# Nanobody replacements against coactosin-like protein from Aspidochirotida

Target sequence: MSPNIDTDGIYQAYTDVRDDNNETAWALVKYAEDKSMVLHGVGTDYEEMISGLQEDERAYGYVRLVVGDELSKRVKFALITWIGPSVSPMKKAAVSTDKGTIKSVFQQFQIEVQADDLRELKKSELEALIRKAGGANYGTGVRD

Starting nanobody, numbered sequentially along the chain: EVQLVESGGGLVQAGGSLRLSCVASGIIISLHTIAWYRQPPGNERDWVATILRSRTYYADSVKGRFTVSRDNAKNTLYLQMNSLEPEDTATYYCWDWNSRIWGQGTLVTVSS

Structure prediction before any mutation:
């Protein structure tokens, strides 16, 4: 049991986000004062989660996205790592290690995004990344 | 105009209980994601608990001791705090994720 993460609370939120019969669509994890990773929020609207991201904070978001194409709509999951532009170099460096820890709880996702600018987290940007990750030959035009 | 007003704070001895209220106006509280946060003296606000529809979520430090509930007829969110410890001393706030409004806070002091 790692003293640096509130595993039970975060895992409960994670399973709720994955549950098709649950309205919870995102879970947000931040660092508490003792530097442990703790659940900070849950909700239904993606823009609510984004509004909780501050320039001086690190955060990890797990989000349910409904991605549509001309044939079908699909549920996909994204892991978002937010490193605010005002975060110190020391705190920024710790994220690379702490990502492994959060992934032991946020286990399954289709894409992973690291951002320091909210414009990178527009819902349309995440949807585009999911399309690229899901099908190199599905008419997306993705090139190496 | 969305407004959240907390009440019920006070001085209590360790081991005691308090019930905080968060009265909302300008929203229907059952349709919003509402959370309790606390700010210990000289520290940042820490998350305590959230209610989303029928689901409740708790910080590890309060799980088993604190309970969130809602009275829809009164448009009020409650935080029942049992087995209070000196470390629970803080100003307690409610937060509406949907409207991004904080309440004014209510002070809880737990003496040893």
């Amino acid at each position: 049991m790692s003293p640096n993460i509130d595993t039970d609370g975060i895992y409960q939120a994670y399973t709720d986000v994955r549950d098709d019969n649950n309205e919870t669509a995102w879970a947000l994890v931040k660092y508490a004062e003792d530097k442990s990773m703790v659940l900070h929020g849950v909700g239904t609207d993606y823009e609510e989660m984004i509004s909780g991201l501050q320039e001086d904070e690190r955060a990890y978001g797990y989000v349910r996205l409904v991605v549509g194409d001309e044939l079908s709509k699909r549920v996909k999951f994204a892991l978002i790592t937010w490193i605010g532009p005002s975060v110190s170099p020391m705190k920024k460096a710790a994220v690379s290690t702490d990502k492994g820890t959060i992934k032991s709880v946020f286990q399954q996702f289709q894409i992973e995004v690291q951002a320091d600018d909210l414009r990178e987290l527009k819902k349309s940007e995440l949807e585009a990344l999911i399309r690229k990750a899901g099908g190199a030959n599905y008419g997306t035009g993705v090139r190496d | 105009e969305v407004q959240l007003v907390e009440s019920g704070g006070g001085l209590v001895q360790a081991g005691g209980s308090l019930r905080l209220s968060c009265v909302a106006s300008g929203i229907i509280i059952s349709l919003h994601t509402i959370a309790w946060y606390r700010q210990p003296p000289g520290n940042e606000r820490d998350w305590v608990a959230t209610i989303l529809r029928s689901r409740t979520y708790y910080a590890d430090s309060v799980k088993g001791r604190f309970t969130v509930s809602r009275d829809n007829a009164k448009n009020t969110l409650y935080l029942q705090m049992n087995s209070l410890e000196p470390e629970d001393t803080a100003t307690y706030y409610c937060w509406d994720w949907n409207s991004r409004i904080w309440g004014q806070g209510t002070l809880v002091t737990v003496s040893s």

All structures and binding outcomes here are computer predictions, and none has been tested by experiment.

## Step 1: p.Leu52Asp, p.Ala59Phe and p.Asn98Gly

With these replacements, the nanobody is predicted to bind far more weakly than the starting design, which remains the parent sequence. In the parent, CDR2's Leu52 rests against target Val42, Gly43 and Thr44, Ala59 grazes target Asp6, and CDR3's Asn98 hydrogen-bonds to target Glu48. The variant has no reliable pose. Putting a charge beside a hydrophobic valine may be costly, but the three effects cannot be separated.

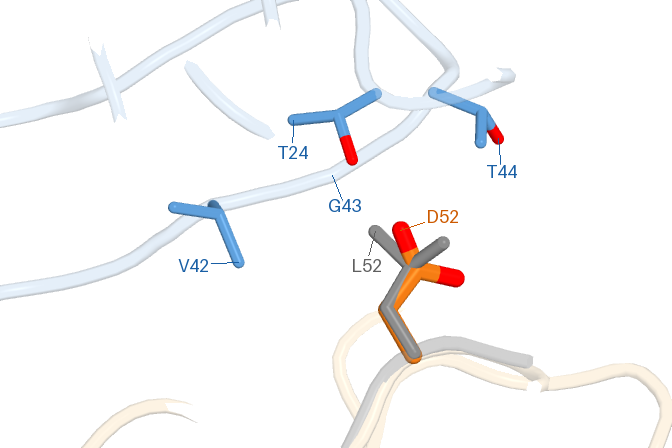
p.Leu52Asp overlaid on the parent's pose near target Val42, Gly43 and Thr44, with the old side chain gray, the new one orange and target residues blue. The close-ups each come from a single predicted structure, whose polar contacts are dashed; the discussion ignores those that don't recur across predictions.

## Step 2: p.Tyr57Ser

Predicted affinity is much lower with serine at this CDR2 position. The parent's Tyr57 lies against Gln12, Ala13 and Asp16 on a target helix and Leu39 and Val42 on a strand, while hydrogen-bonding to Asp16 and Thr24. Serine keeps a hydroxyl but is probably too short to span this site, and no dependable pose emerges.

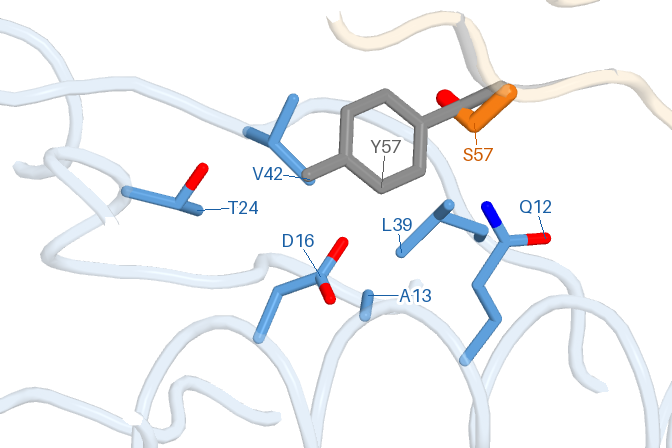
p.Tyr57Ser overlaid on the parent's pose among target Gln12, Ala13, Asp16, Thr24, Leu39 and Val42.

## Step 3: p.Ser30Glu and p.His32Arg

This pair is expected to make a weaker binder. Neither CDR1 position touches the target consistently in the parent, and the variant cannot be placed with confidence, so the contacts leave the decline unexplained.

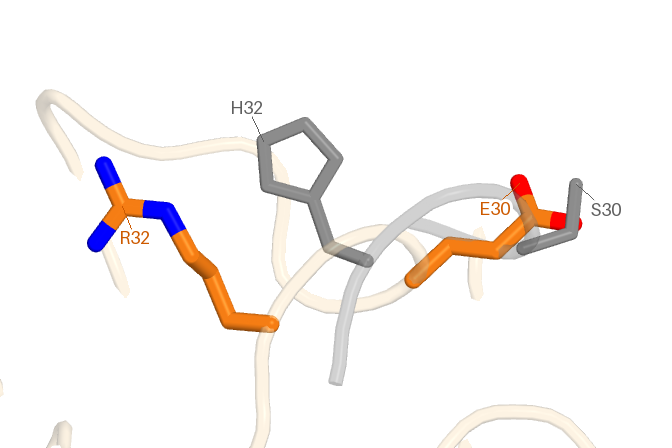
p.Ser30Glu and p.His32Arg, with no target residue close enough to draw.

## Step 4: p.Leu52Ser, p.Trp97Tyr and p.Asn98Lys

Predicted affinity is probably lower, though this result is less certain. In the parent, CDR3's Trp97 covers target Trp26, His40, Gly41, Glu48 and Gly52. The variant sits in a shifted pose, where Tyr97 still meets Trp26 and Glu48 but now lies along Gly43, Thr44 and Asp45 and hydrogen-bonds to the Val42 backbone.

Ser52 only brushes target Thr24, Lys98 finds no lasting partner, and framework Tyr37 lets go of target His40. New contacts, including a hydrogen bond from binder Thr50 to the Val42 backbone, apparently fall short of compensating. The parent stays.

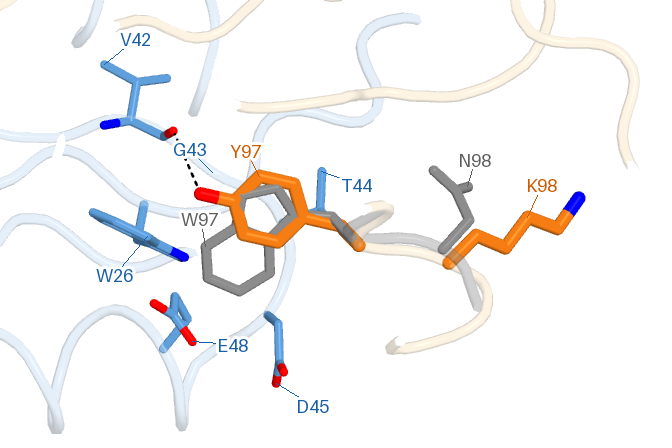
p.Trp97Tyr and p.Asn98Lys near target Trp26, Val42, Thr44 and Glu48, with the parent overlaid on the new pose.

## Step 5: p.Leu52Glu, p.Thr56Met and p.Trp97His

The variant is predicted to bind much more weakly, with no trustworthy pose. Glutamate brings charge to Leu52's nonpolar contact, and histidine offers less ring surface than Trp97; either could contribute. CDR2's Thr56 hydrogen-bonds to target Gln12 through its backbone, which methionine could in principle also do.

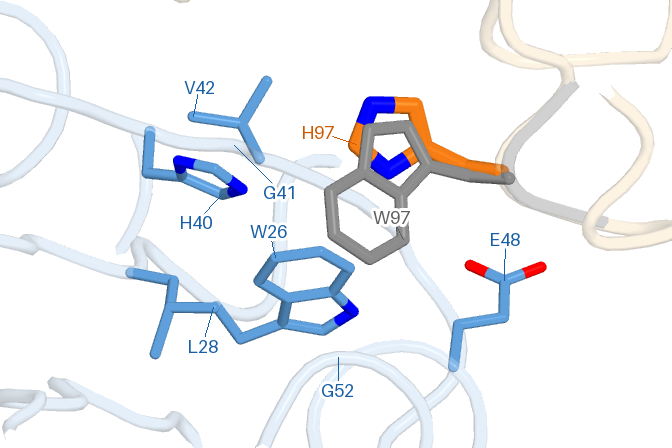
p.Trp97His overlaid on the parent's pose near target Trp26, His40, Gly41 and Glu48.

## Step 6: p.Leu52Gly and p.Tyr57Asp

A far weaker binder is expected here, and its position on the target is unresolved. Glycine removes the side chain that meets target Val42, while aspartate trades Tyr57's ring for a negative charge near target Asp16. Lost packing and repulsion are both plausible causes.

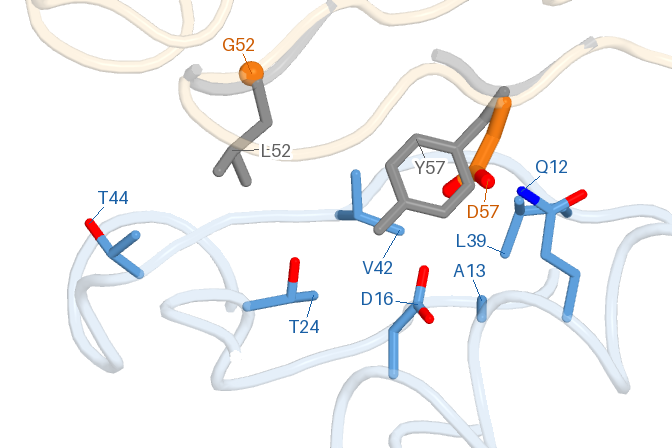
p.Tyr57Asp and p.Leu52Gly overlaid on the parent's pose near target Asp16, Thr24, Leu39 and Val42.

## Step 7: p.Thr50Met, p.Thr56His and p.Trp97Asn

Predicted affinity falls steeply, and no convincing pose is found. Methionine may crowd the spot where CDR2's Thr50 touches target Val42, and asparagine is unlikely to cover Trp97's broad footprint. Neither effect can be distinguished from that of histidine at position 56, beside target Gln12.

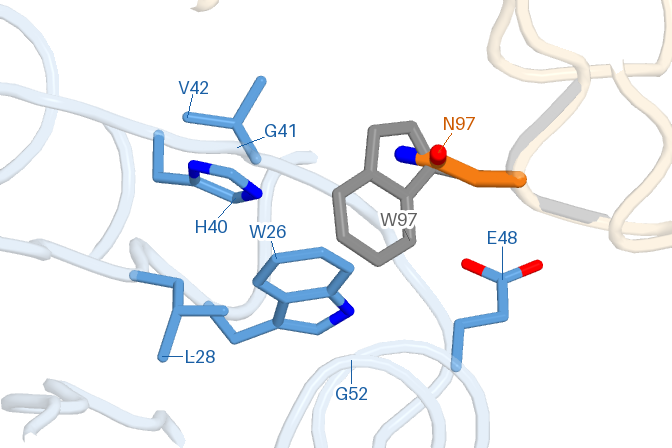
p.Trp97Asn overlaid on the parent's pose near target Trp26, His40, Gly41 and Glu48.

## Step 8: p.Arg55Asn and p.Asn98Asp

This design is predicted to bind more tightly and becomes the parent sequence. In CDR2, Arg55's salt bridge to target Asp16 gives way to hydrogen bonds from Asn55 to Asn22 and Thr24, on a target loop. Meanwhile, Asp98 exchanges a hydrogen bond to target Glu48 for an unfavorable pairing of negative charges. Chemistry points to Asn55 as the helpful change, though this step does not isolate it.

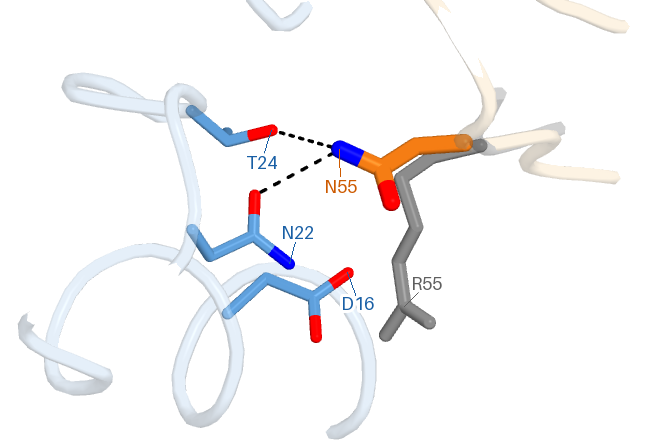
p.Arg55Asn beside target Asp16, Asn22 and Thr24.

## Step 9: p.Ser30Glu, p.His32Arg and p.Asp98His

Predicted affinity is higher, and all three replacements carry forward. His98 removes the like-charge pairing and restores a hydrogen bond to target Glu48. Elsewhere, binder Thr33 gains a hydrogen bond to the target's Val42 backbone, Glu44 meets target Glu33, and Lys63 forms a salt bridge with target Asp8. Binder Tyr37 and Trp47 lose touch with target His40.

Glu30 and Arg32 make no sustained contact, and the same pair lowered predicted affinity in step 3. His98 is therefore a tempting explanation, but an indirect CDR1 effect remains possible.

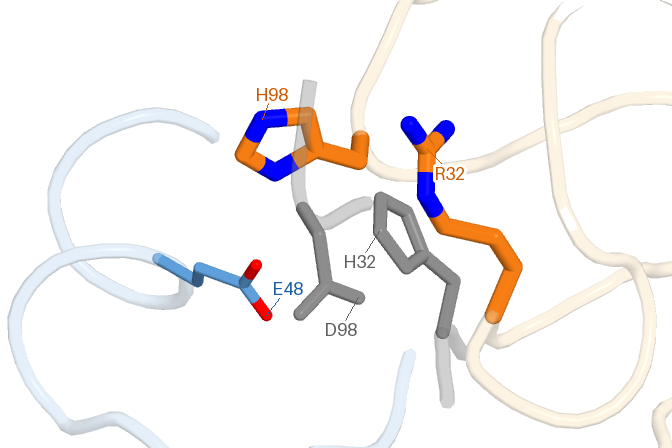
p.Asp98His and p.His32Arg, shown with target Glu48.

## Step 10: p.Ile29Leu, p.Asn55Arg and p.His98Asn

The result is expected to be a much weaker binder than the current parent, and it lacks a reliable pose. CDR1's Ile29 has no regular target contact to lose. The other replacements restore starting residues, removing the Asn55 side chain that bonds to target Asn22 and Thr24 and the histidine that bonds to Glu48. Their individual costs are unknown.

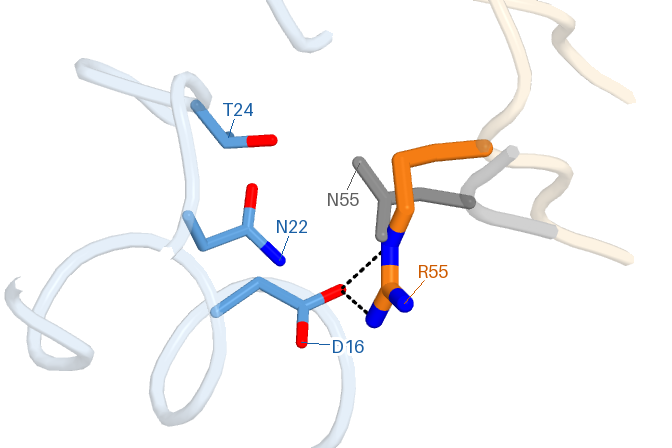
p.Asn55Arg with target Asp16, Asn22 and Thr24.

## Step 11: p.Arg53Gly

With glycine at this CDR2 position, the nanobody is predicted to bind more tightly, making it the new parent sequence. Arg53 lies against target Glu23 and forms a salt bridge with it, whereas Gly53 hardly reaches that residue. Binder Trp97, however, gains a hydrogen bond to target His40. Perhaps glycine lets the loop settle more comfortably, and the salt bridge contributes little; the local contacts alone do not explain the gain.

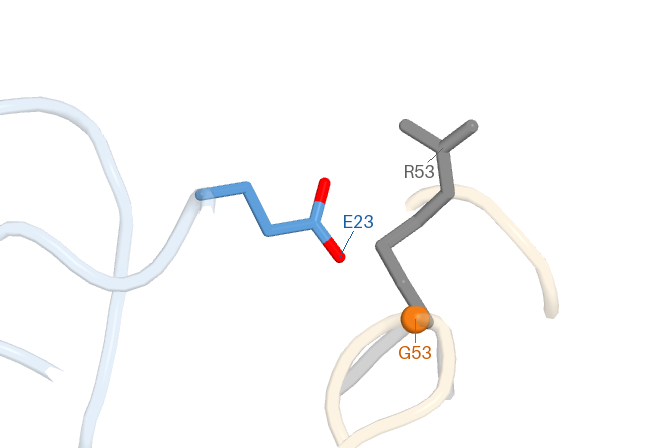
p.Arg53Gly next to target Glu23.

## Step 12: p.Thr33Ala, p.Tyr58Glu and p.Ala59Pro

Predicted affinity is far below the parent's. Lacking a hydroxyl, CDR1's Ala33 loses the hydrogen bond to the target's Val42 backbone. In CDR2, Glu58 gives up Tyr58's light contact with target Asp6, Asp8 and Gly9, possibly through repulsion, while Pro59 skims Asp6 as alanine does. Binder Tyr57 also loses its contact with target Gln12, although Tyr37 regains His40. Any of the three replacements could contribute.

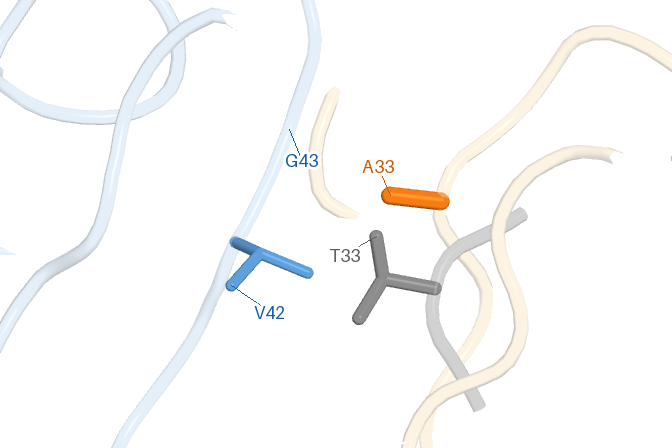
p.Thr33Ala beside target Val42 and Gly43.

## Step 13: p.Tyr57Arg

Arginine here is expected to give a far weaker binder. It could in principle pair with target Asp16, yet no credible pose results. A flexible, charged chain probably cannot stand in for tyrosine's flat ring against target Ala13, Leu39 and Val42.

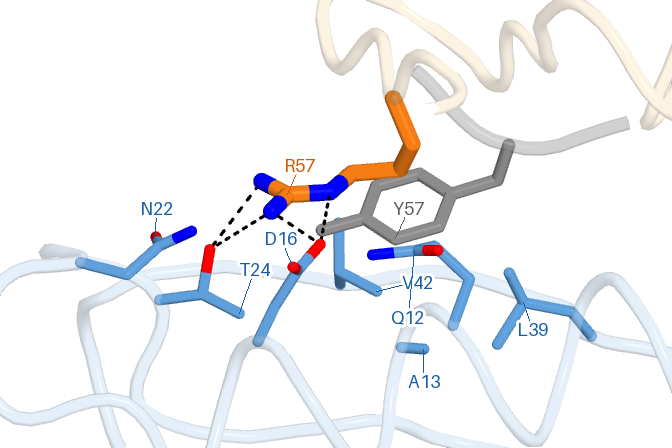
p.Tyr57Arg among target Gln12, Ala13, Asp16, Thr24, Leu39 and Val42.

## Step 14: p.Tyr57Leu

The leucine variant is predicted to bind much more weakly, again without a settled pose. Leucine is hydrophobic, but its side chain cannot make Tyr57's hydrogen bonds to target Asp16 and Thr24. Together with serine and arginine, it suggests that this site needs both a ring and a polar tip.

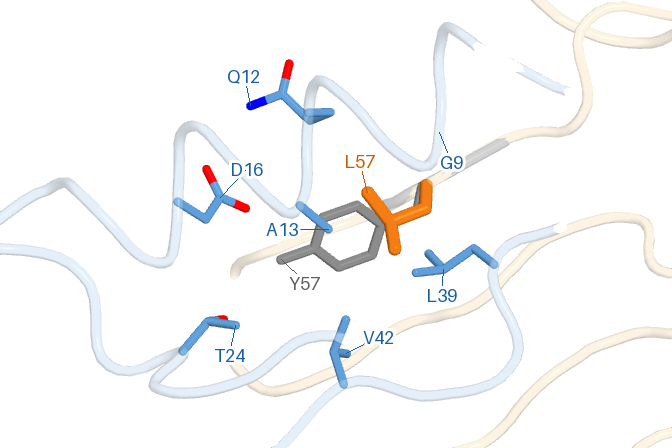
p.Tyr57Leu overlaid on the parent's pose near target Ala13, Asp16, Thr24, Leu39 and Val42.

## Step 15: p.Asn55Arg

On its own, this replacement lowers predicted affinity sharply. Arg55 recovers the salt bridge to target Asp16 at the expense of the hydrogen bonds to Asn22 and Thr24. Binder Thr33 and Asp60 also lose hydrogen bonds to the target backbone at Val42 and Asp8, respectively, while Tyr37 returns to His40. The shorter asparagine seems to suit the whole interface better, supporting the reading of step 8.

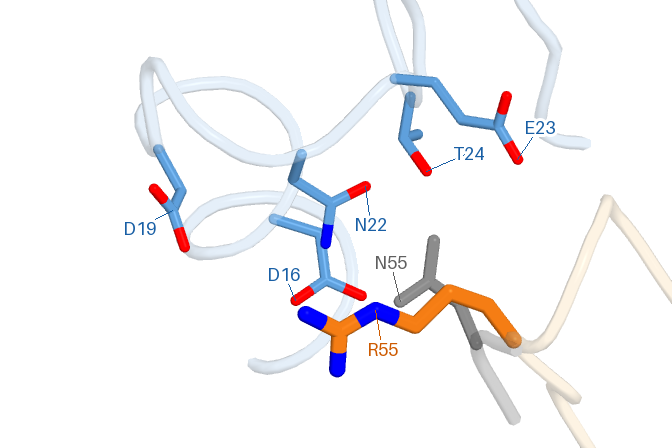
p.Asn55Arg near target Asp16, Asn22 and Thr24.

## The final design

The best design comes from step 11 and is predicted to bind far more tightly than the start, with a confidently modelled interface. It carries p.Ser30Glu, p.His32Arg, p.Arg53Gly, p.Arg55Asn and p.Asn98His.

Final sequence: EVQLVESGGGLVQAGGSLRLSCVASGIIIELRTIAWYRQPPGNERDWVATILGSNTYYADSVKGRFTVSRDNAKNTLYLQMNSLEPEDTATYYCWDWHSRIWGQGTLVTVSS

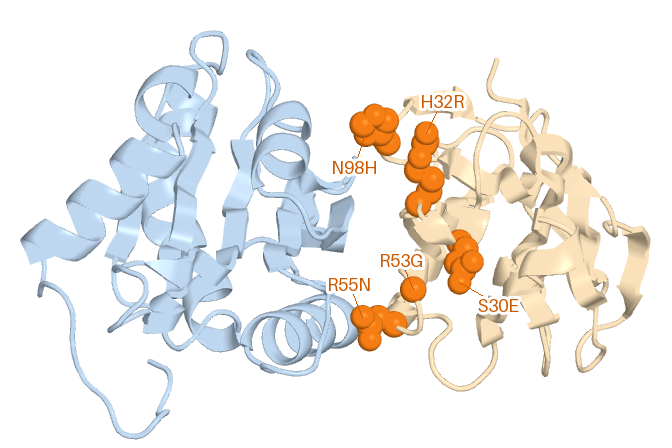
The final complex, with the target pale blue, the binder pale orange and side chains that differ from the start as orange spheres.

## What this target wants from a binder

The predictions most clearly favor tyrosine at binder position 57, bridging the target's helix and strand and hydrogen-bonding to Asp16 and Thr24. Nearby, they prefer asparagine at 55, facing target Asn22 and Thr24, and glycine at 53, each over arginine.

Evidence from combined replacements supports a broad aromatic Trp97 against target Trp26 and His40, a hydrophobic Leu52 against Val42, and hydrogen-bonding side chains at 33 and 98, facing the Val42 backbone and Glu48. Framework Trp47, Asp60 and Lys63 extend the modelled interface to target Leu39, Asp6 and Asp8, but are never varied.

The predictions argue against replacing Tyr57 and, less directly, against shrinking Trp97 or making position 52 small or charged. Although the site is rich in acidic residues, a salt bridge is no guarantee of improvement: close packing and well-placed hydrogen bonds appear to matter more.